The target, the flavin prenyltransferase UbiX from bacteria: MRIIIGITGASGVILGVNLLKALAEQPDCETHLVVTDGAKKTFEYETDMRFHDIAVLADYQHDINNLAAPIASGSFKTDGMVVIPCSMKSLAGIVTGYTDNLLLRAADVCLKERRRVVLVPRELPLSSIHLENMSKAAQQGCIILPPMLTFYNNPGSIQDMVNHLMGKIMMLFDIVFTEFAPWKGVKVRDRK

The starting design, a 64-residue minibinder: SRRPRLDEDMTDEELAAFLAGLTNEEAVEFLSEYRSGDPKIRRVRRRLARLFFDRLIRERLRRR

Co-folded model of the target and the binder:
Amino acid sequence: MRIIIGITGASGVILGVNLLKALAEQPDCETHLVVTDGAKKTFEYETDMRFHDIAVLADYQHDINNLAAPIASGSFKTDGMVVIPCSMKSLAGIVTGYTDNLLLRAADVCLKERRRVVLVPRELPLSSIHLENMSKAAQQGCIILPPMLTFYNNPGSIQDMVNHLMGKIMMLFDIVFTEFAPWKGVKVRDRK
Amino acid sequence: SRRPRLDEDMTDEELAAFLAGLTNEEAVEFLSEYRSGDPKIRRVRRRLARLFFDRLIRERLRRR
């Protein structure tokens, strides 16, 4: 299985890093990373780390400006793409087919080849244009998966919430993630 | 190669010891250049990369 991971300039670049980490534990999954300059700046701002140092988590790294990379061609077979986080700028580019960089080109290729494209859009609040673009992306076959907090699974930490999100994304590619917090359910209490 | 090659049978302890002998710059260089077509060796490389990432996170948490 071959999955493209696109990381763009929105809050939560660490979500993309967590997905790379989770997928690296999957023996049958080959990861292809493409990262915007905005994402690298956001990562440094949020973490005080260089993205270059952690990019080694991916099996293959592709330069955002290299439109000759394998992932720019439909003949390079992939099982799809995740854009995490997906900026509103990148969402607009995907919706319009504006392939100004390798990340947008890879998404365009995945859509025209009818491969899975999962967008993890992060913006708060959302404008009507943002909502319209999400609707258009969904109509074009993208799966829109905003990074919403969940509490029903009894998260014990922020990392438990992040792992739950990773698990939901990976399930869209038929991959079971064993690191997300187990759903304990509502305990059936003894009815006295 | 001048550096030891990864072995598919290396334990996490052995990989951690291998990393302990590298600076962060050396580890990034090794991991960025070390590619293998062998899926078993690729899996070991991924485990090393994960251990290196965990080291970077620990160093940031201890920053003063």

The site combined hydrophobic helical residues of the target (Val17, Ile54, Val56, Leu57), a loop bearing Met49, and acidic side chains including Glu30, Asp48 and Asp59. The binder met it mainly with its third helix, helped by its second helix and the loop between them. All structures and outcomes here were computed, and no affinity was measured. Each variant was built on, and compared with, the best design so far, called the incumbent.

## Variant 1: Ile57Arg + Arg60Glu

Ile57 and Arg60, late in the binder's third helix, both rested on target Met49. The pair of swaps was predicted to be tolerated, and the incumbent stayed. Arg57 only grazed target Thr47 and Met49, while Glu60 packed on target Thr47, Asp48 and Met49 and hydrogen-bonded to the Asp48 backbone. Gains at one position may have offset losses at the other.

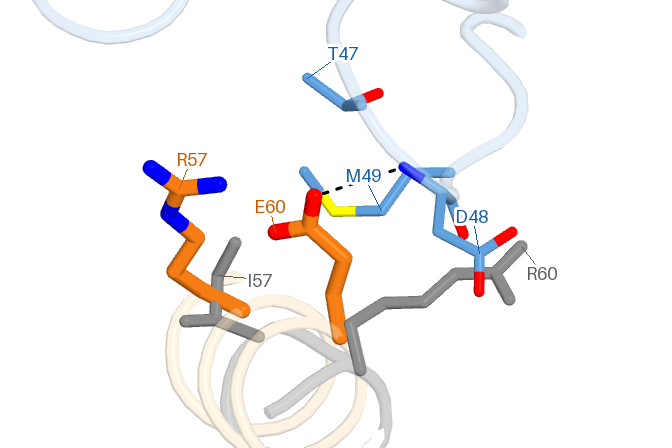
Ile57Arg + Arg60Glu near target Thr47, Asp48 and Met49, with old side chains gray, new ones orange and target residues blue. Throughout, dashed lines are the polar contacts of just the one model drawn; the text goes by what most predictions agree on, which may be fewer bonds.

## Variant 2: Gly37Pro

Gly37, in the loop before the binder's third helix, had no steady contact with the target. Computed binding was essentially unchanged, and the swap was not kept. Pro37 made no steady contact either. Proline restricts the backbone, but any stiffening brought no evident benefit here.

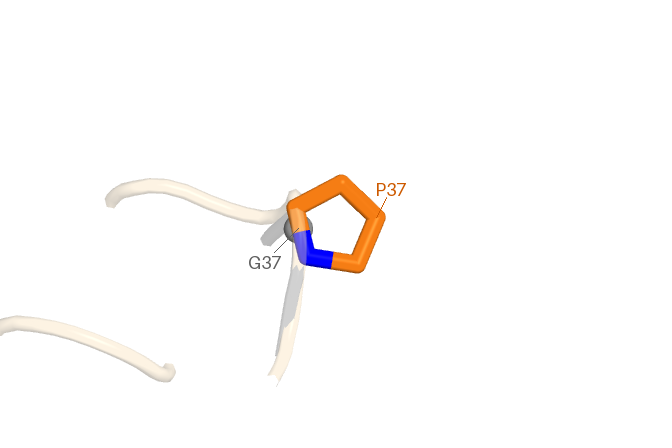
Gly37Pro, with no target residue close enough to be drawn.

## Variant 3: Leu31Ala + Arg63Ile

Leu31, in the binder's second helix, packed on target Val56, and Arg63, near the binder's end, formed a salt bridge with target Asp48. Computed binding went down sharply. No reliable complex emerged, so new contacts could not be read. Shrinking a hydrophobic side chain and removing a charge pair could each have contributed.

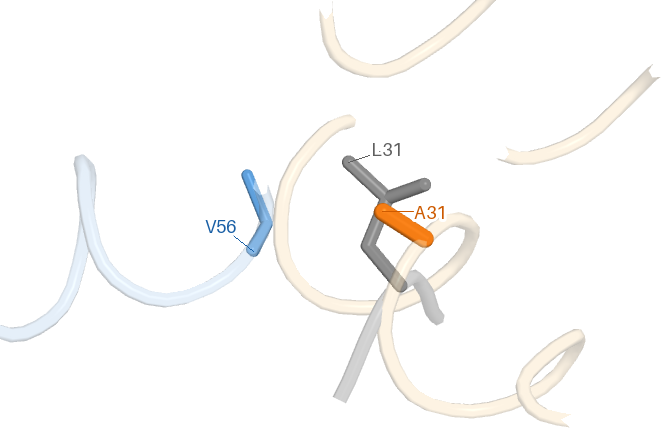
Leu31Ala beside target Val56.

## Variant 4: Leu31Thr + Ile57Leu

Binder Leu31 lay against target Val56, and binder Ile57 against target Met49. This combination was predicted to be damaging. Both replacements kept those partners, although binder Leu56 lost touch with Met49. The smaller, more polar threonine may have covered Val56 less well, but neither swap was tested alone.

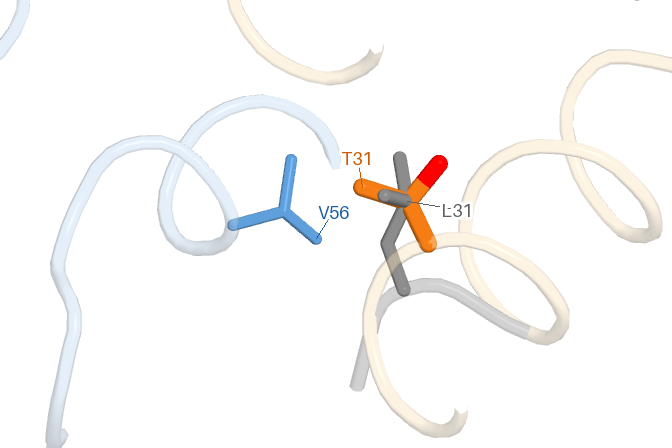
Leu31Thr next to target Val56.

## Variant 5: Leu31Trp + Phe53Tyr

Binder Leu31 touched target Val56, while Phe53, in the binder's third helix, sat among target Val17, Lys21, Ile54 and Leu57. Computed binding fell steeply, and the binder could not be placed with confidence. Tryptophan might have crowded the space by Val56, or the tyrosine hydroxyl might have fitted poorly. This variant could not separate those explanations.

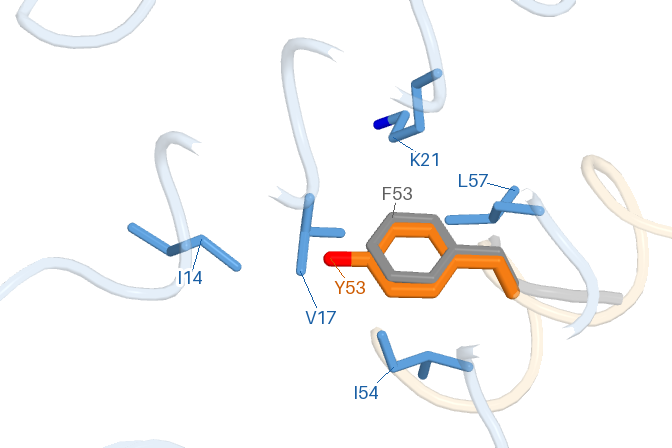
Phe53Tyr among target Ile14, Val17, Lys21, Ile54 and Leu57.

## Variant 6: Ser32Val + Gly37Pro

Ser32, in the binder's second helix, just brushed target Val56, and binder Gly37 had no steady partner. Together the swaps were predicted to be advantageous, and this variant became the incumbent. Val32 still only brushed Val56, and Pro37 lightly touched target Tyr60. Nearby, binder Arg35 gained hydrogen bonds to the backbone of target Ala55 and Ala58, suggesting a better-seated loop. Since proline alone had made little difference, valine probably mattered, by itself or in concert with it.

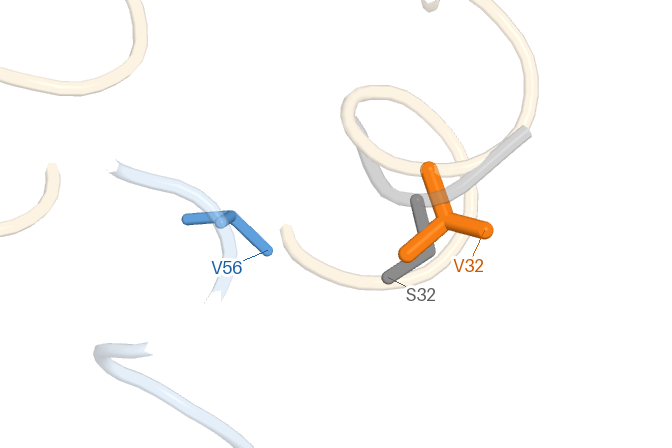
Ser32Val near target Val56.

## Variant 7: Phe53Ile + Leu56Arg

Binder Phe53 occupied the patch formed by target Val17, Lys21, Ile54 and Leu57, and binder Leu56 leaned on target Asp53. The prediction was for severe damage. Ile53 touched target Ile54, Val56 and Leu57 but no longer reached Val17 or Lys21. Arg56 packed on target Met49 and formed a salt bridge with Asp53, while binder Ile57 lost Met49. The new charge pair may have been a poor trade for the reach of an aromatic ring.

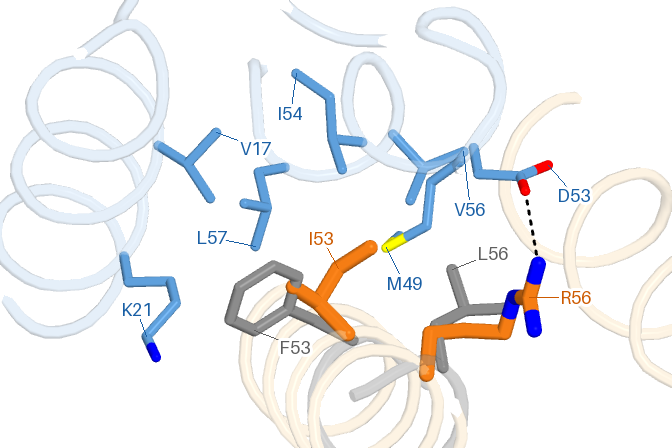
Phe53Ile + Leu56Arg with target Val17, Lys21, Met49, Asp53, Ile54, Val56 and Leu57.

## Variant 8: Pro37Ile

Pro37, in the binder's loop, made only glancing contact with target Tyr60. With isoleucine there, computed binding went down. Ile37 found no steady partner, and binder Arg35 lost its bonds to the backbone of target Ala55 and Ala58. This suggested that, with Val32 present, proline helped shape the loop for Arg35.

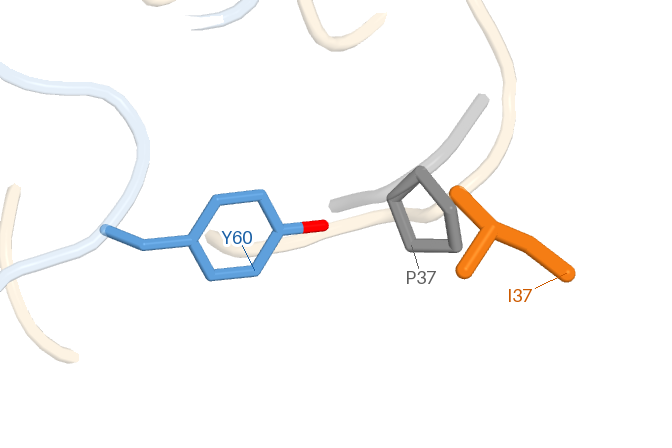
Pro37Ile near target Tyr60.

## Variant 9: Arg45Ile + Leu56Tyr

In the binder's third helix, Arg45 hydrogen-bonded to the backbone of target Val56, and Leu56 packed on target Asp53. The swaps were predicted to be highly damaging, and the binder's position became uncertain. Isoleucine's side chain cannot donate a hydrogen bond, and tyrosine needs more room than leucine, so either could have been responsible.

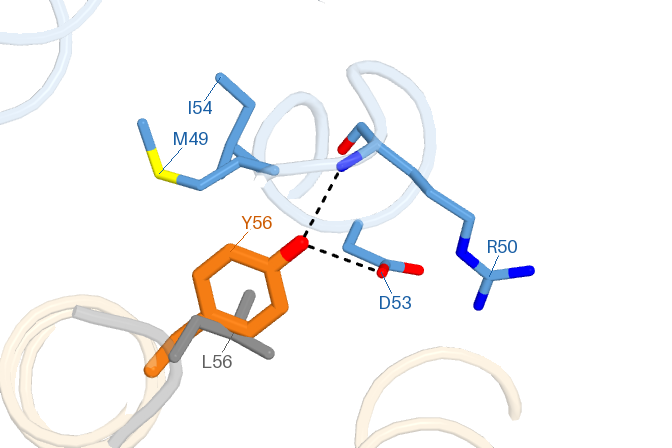
Leu56Tyr near target Met49, Arg50, Asp53 and Ile54.

## Variant 10: Thr11Ser + Phe52Tyr

Thr11, in a binder loop, had no steady target contact, while Phe52, in the third helix, packed on target Val56. Computed binding dropped a long way. Ser11 also lacked a steady partner, and Tyr52 kept Val56 while adding a hydrogen bond to target Asp53. However, binder Val28, Arg35 and Ala49 lost contacts with target Asp53, Asp59 and Val56, respectively. Accommodating the hydroxyl may have shifted the binder, though an effect of Ser11 on the fold could not be excluded.

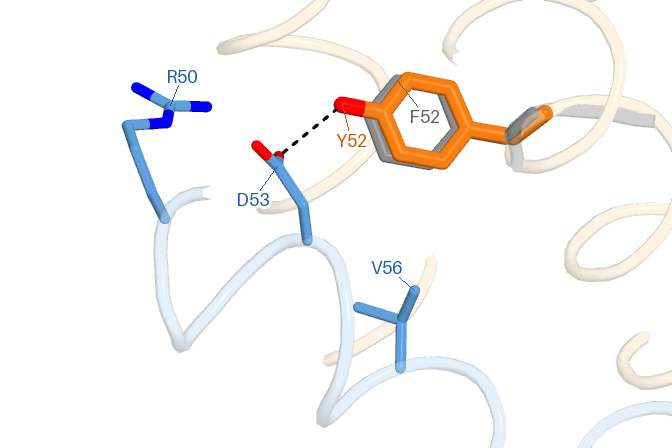
Phe52Tyr beside target Arg50, Asp53 and Val56.

## Variant 11: Val32Ile + Arg42His

Binder Val32 skimmed target Val56. Arg42, in the binder's third helix, formed a salt bridge with target Glu30 and packed on target Asp59. These swaps were predicted to be very damaging. Ile32 lightly touched target His52 and Val56. His42 hydrogen-bonded to Asp59, but the Glu30 bridge disappeared, as did the one between binder Arg63 and target Asp48. Histidine, shorter and mostly uncharged, was probably a poor match for this acidic spot, although Ile32 may have shared the blame.

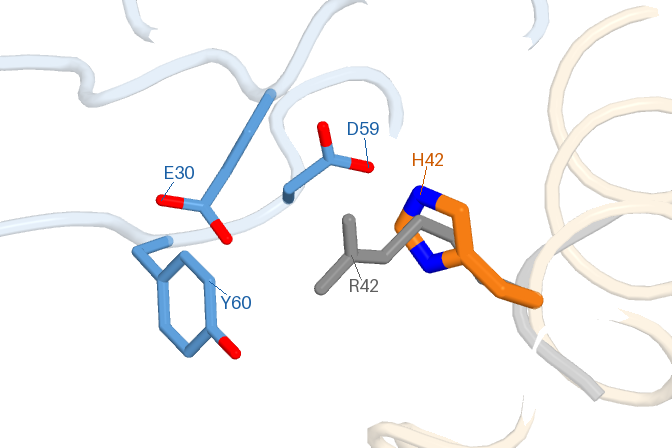
Arg42His near target Glu30, Asp59 and Tyr60.

## Variant 12: Arg35Asn + Leu56Phe

From the binder's loop, Arg35 bonded to the backbone of target Ala55, Ala58 and Asp59, while binder Leu56 rested on target Asp53. Computed binding went far down, leaving no dependable model of the complex. Asparagine was probably too short to span the same backbone groups, and the bulk of Phe56 may have added to the cost.

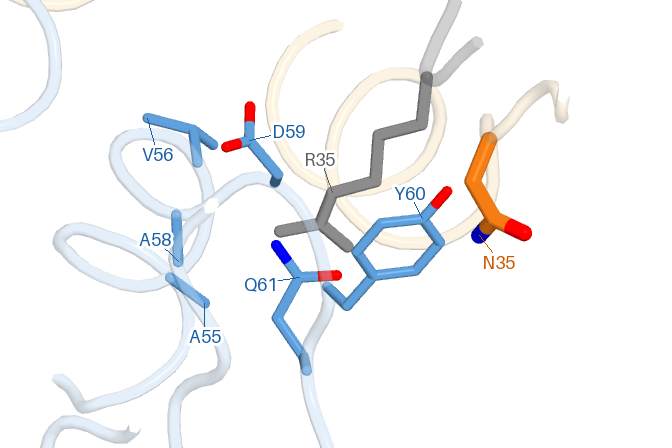
Arg35Asn near target Ala55, Val56, Ala58 and Asp59.

## Variant 13: Arg42Tyr

Binder Arg42 paired with target Glu30 and lay against target Asp59. This single swap was predicted to be severely damaging. Tyr42 hydrogen-bonded to Asp59 and to the backbone of target Cys29, but gave up the salt bridge, and binder Val28, Arg35 and Ala49 also lost contacts. As with histidine, neutral hydrogen bonds apparently could not replace a long, positively charged side chain.

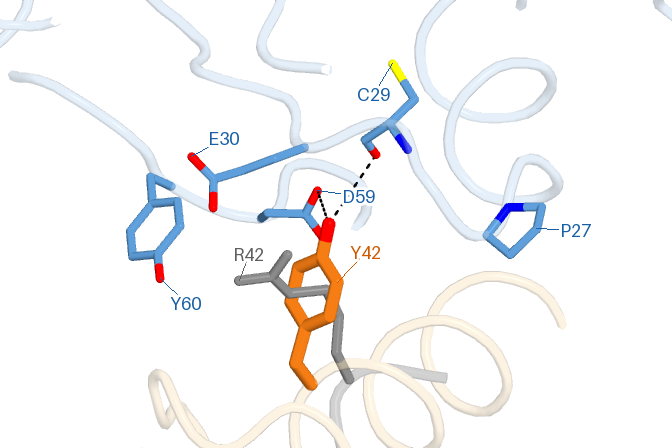
Arg42Tyr with target Cys29, Glu30 and Asp59.

## Variant 14: Phe53Tyr

Binder Phe53 nestled against target Val17, Lys21, Ile54 and Leu57. Computed binding went up, making this variant the incumbent. Tyr53 kept the same partners. Binder Arg46 gained a bond to the backbone of target Ala24, and binder Arg50 regained a salt bridge with target Glu25, while binder Asp54 lost one with target Lys21. The hydroxyl had no identified bonding partner, so the contacts did not fully explain the gain. The result also pointed to Trp31 as the likelier problem in variant 5, although the background differed.

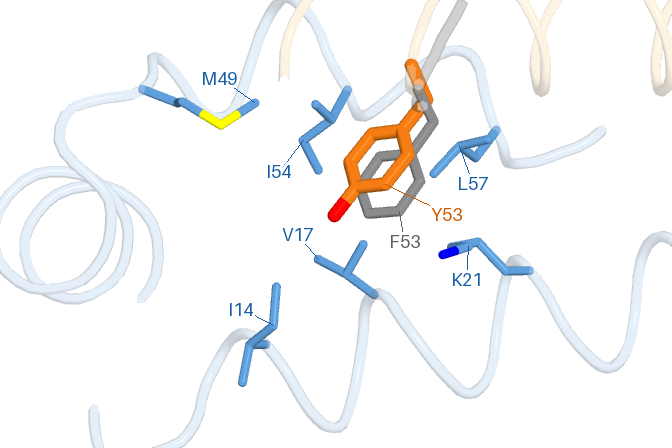
Phe53Tyr surrounded by target Val17, Lys21, Met49, Ile54 and Leu57.

## Variant 15: Ile57Val + Arg60Val

Binder Ile57 packed on target Met49. Binder Arg60 lay against target Thr47 and Met49 and hydrogen-bonded to the Thr47 backbone. The double swap was predicted to be advantageous and was kept. Both valines packed on Met49, and Val60 also touched target Asp48. Elsewhere, binder Glu25 gained a salt bridge with target Arg50, and binder Phe52 left target Val56. Compact side chains may have fitted the Met49 loop more neatly, but neither swap could be credited alone.

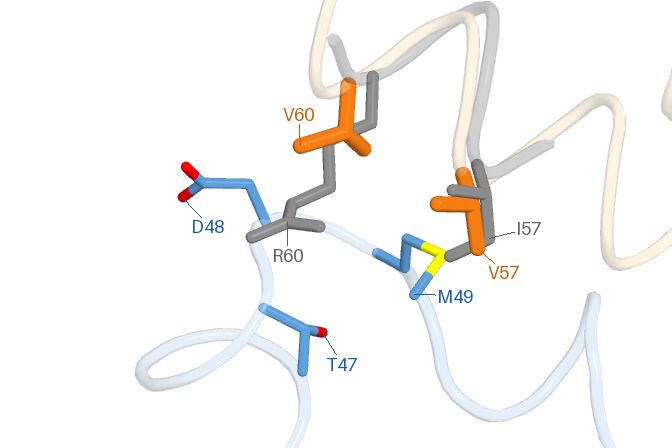
Ile57Val + Arg60Val beside target Thr47, Asp48 and Met49.

## The resulting design

Variant 15 was the best overall, carrying Ser32Val + Gly37Pro + Phe53Tyr + Ile57Val + Arg60Val. Its interface was modelled with confidence, and its computed binding was far above that of the start.

Its sequence: SRRPRLDEDMTDEELAAFLAGLTNEEAVEFLVEYRSPDPKIRRVRRRLARLFYDRLVREVLRRR

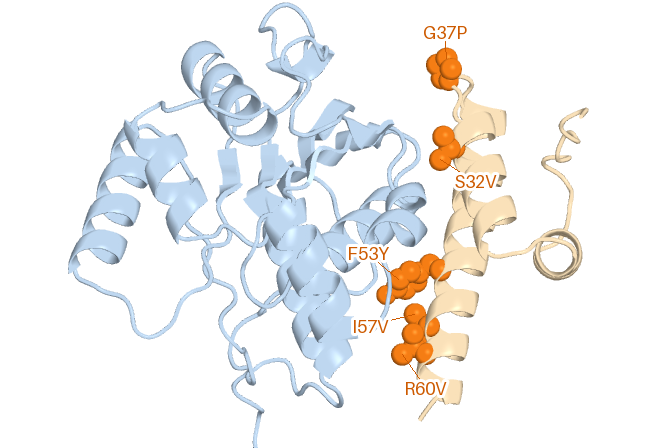
The whole final complex, with the target pale blue, the binder pale orange and side chains that differ from the start as orange spheres.

## What the target wants from a binder

The predictions favored an aromatic ring at binder position 53, preferably tyrosine, against target Val17, Lys21, Ile54 and Leu57. They also favored valines at binder positions 57 and 60 over target Met49, and Val32 with Pro37 around the binder's Arg35 loop. Binder Leu31 and Ala49 covered target Val56, while Val28 and Leu56 packed on target Asp53.

Binder arginines carried the polar side of the modelled interface: Arg42 paired with target Glu30, Arg46 with target Asp59, and Arg35, Arg45, Arg46 and Arg63 bonded to target backbone. The evidence was firmest for keeping Arg42, since Arg46 was never varied and the others changed only in double swaps.

The predictions argued against tyrosine at binder position 42 and isoleucine at 37. Less certainly, because those swaps came in pairs, they discouraged replacing binder Leu31, putting arginine or an aromatic ring at 56, isoleucine at 53, or tyrosine at 52. They gave little reason to add a hydrogen bond or salt bridge at the expense of existing packing and charge pairs.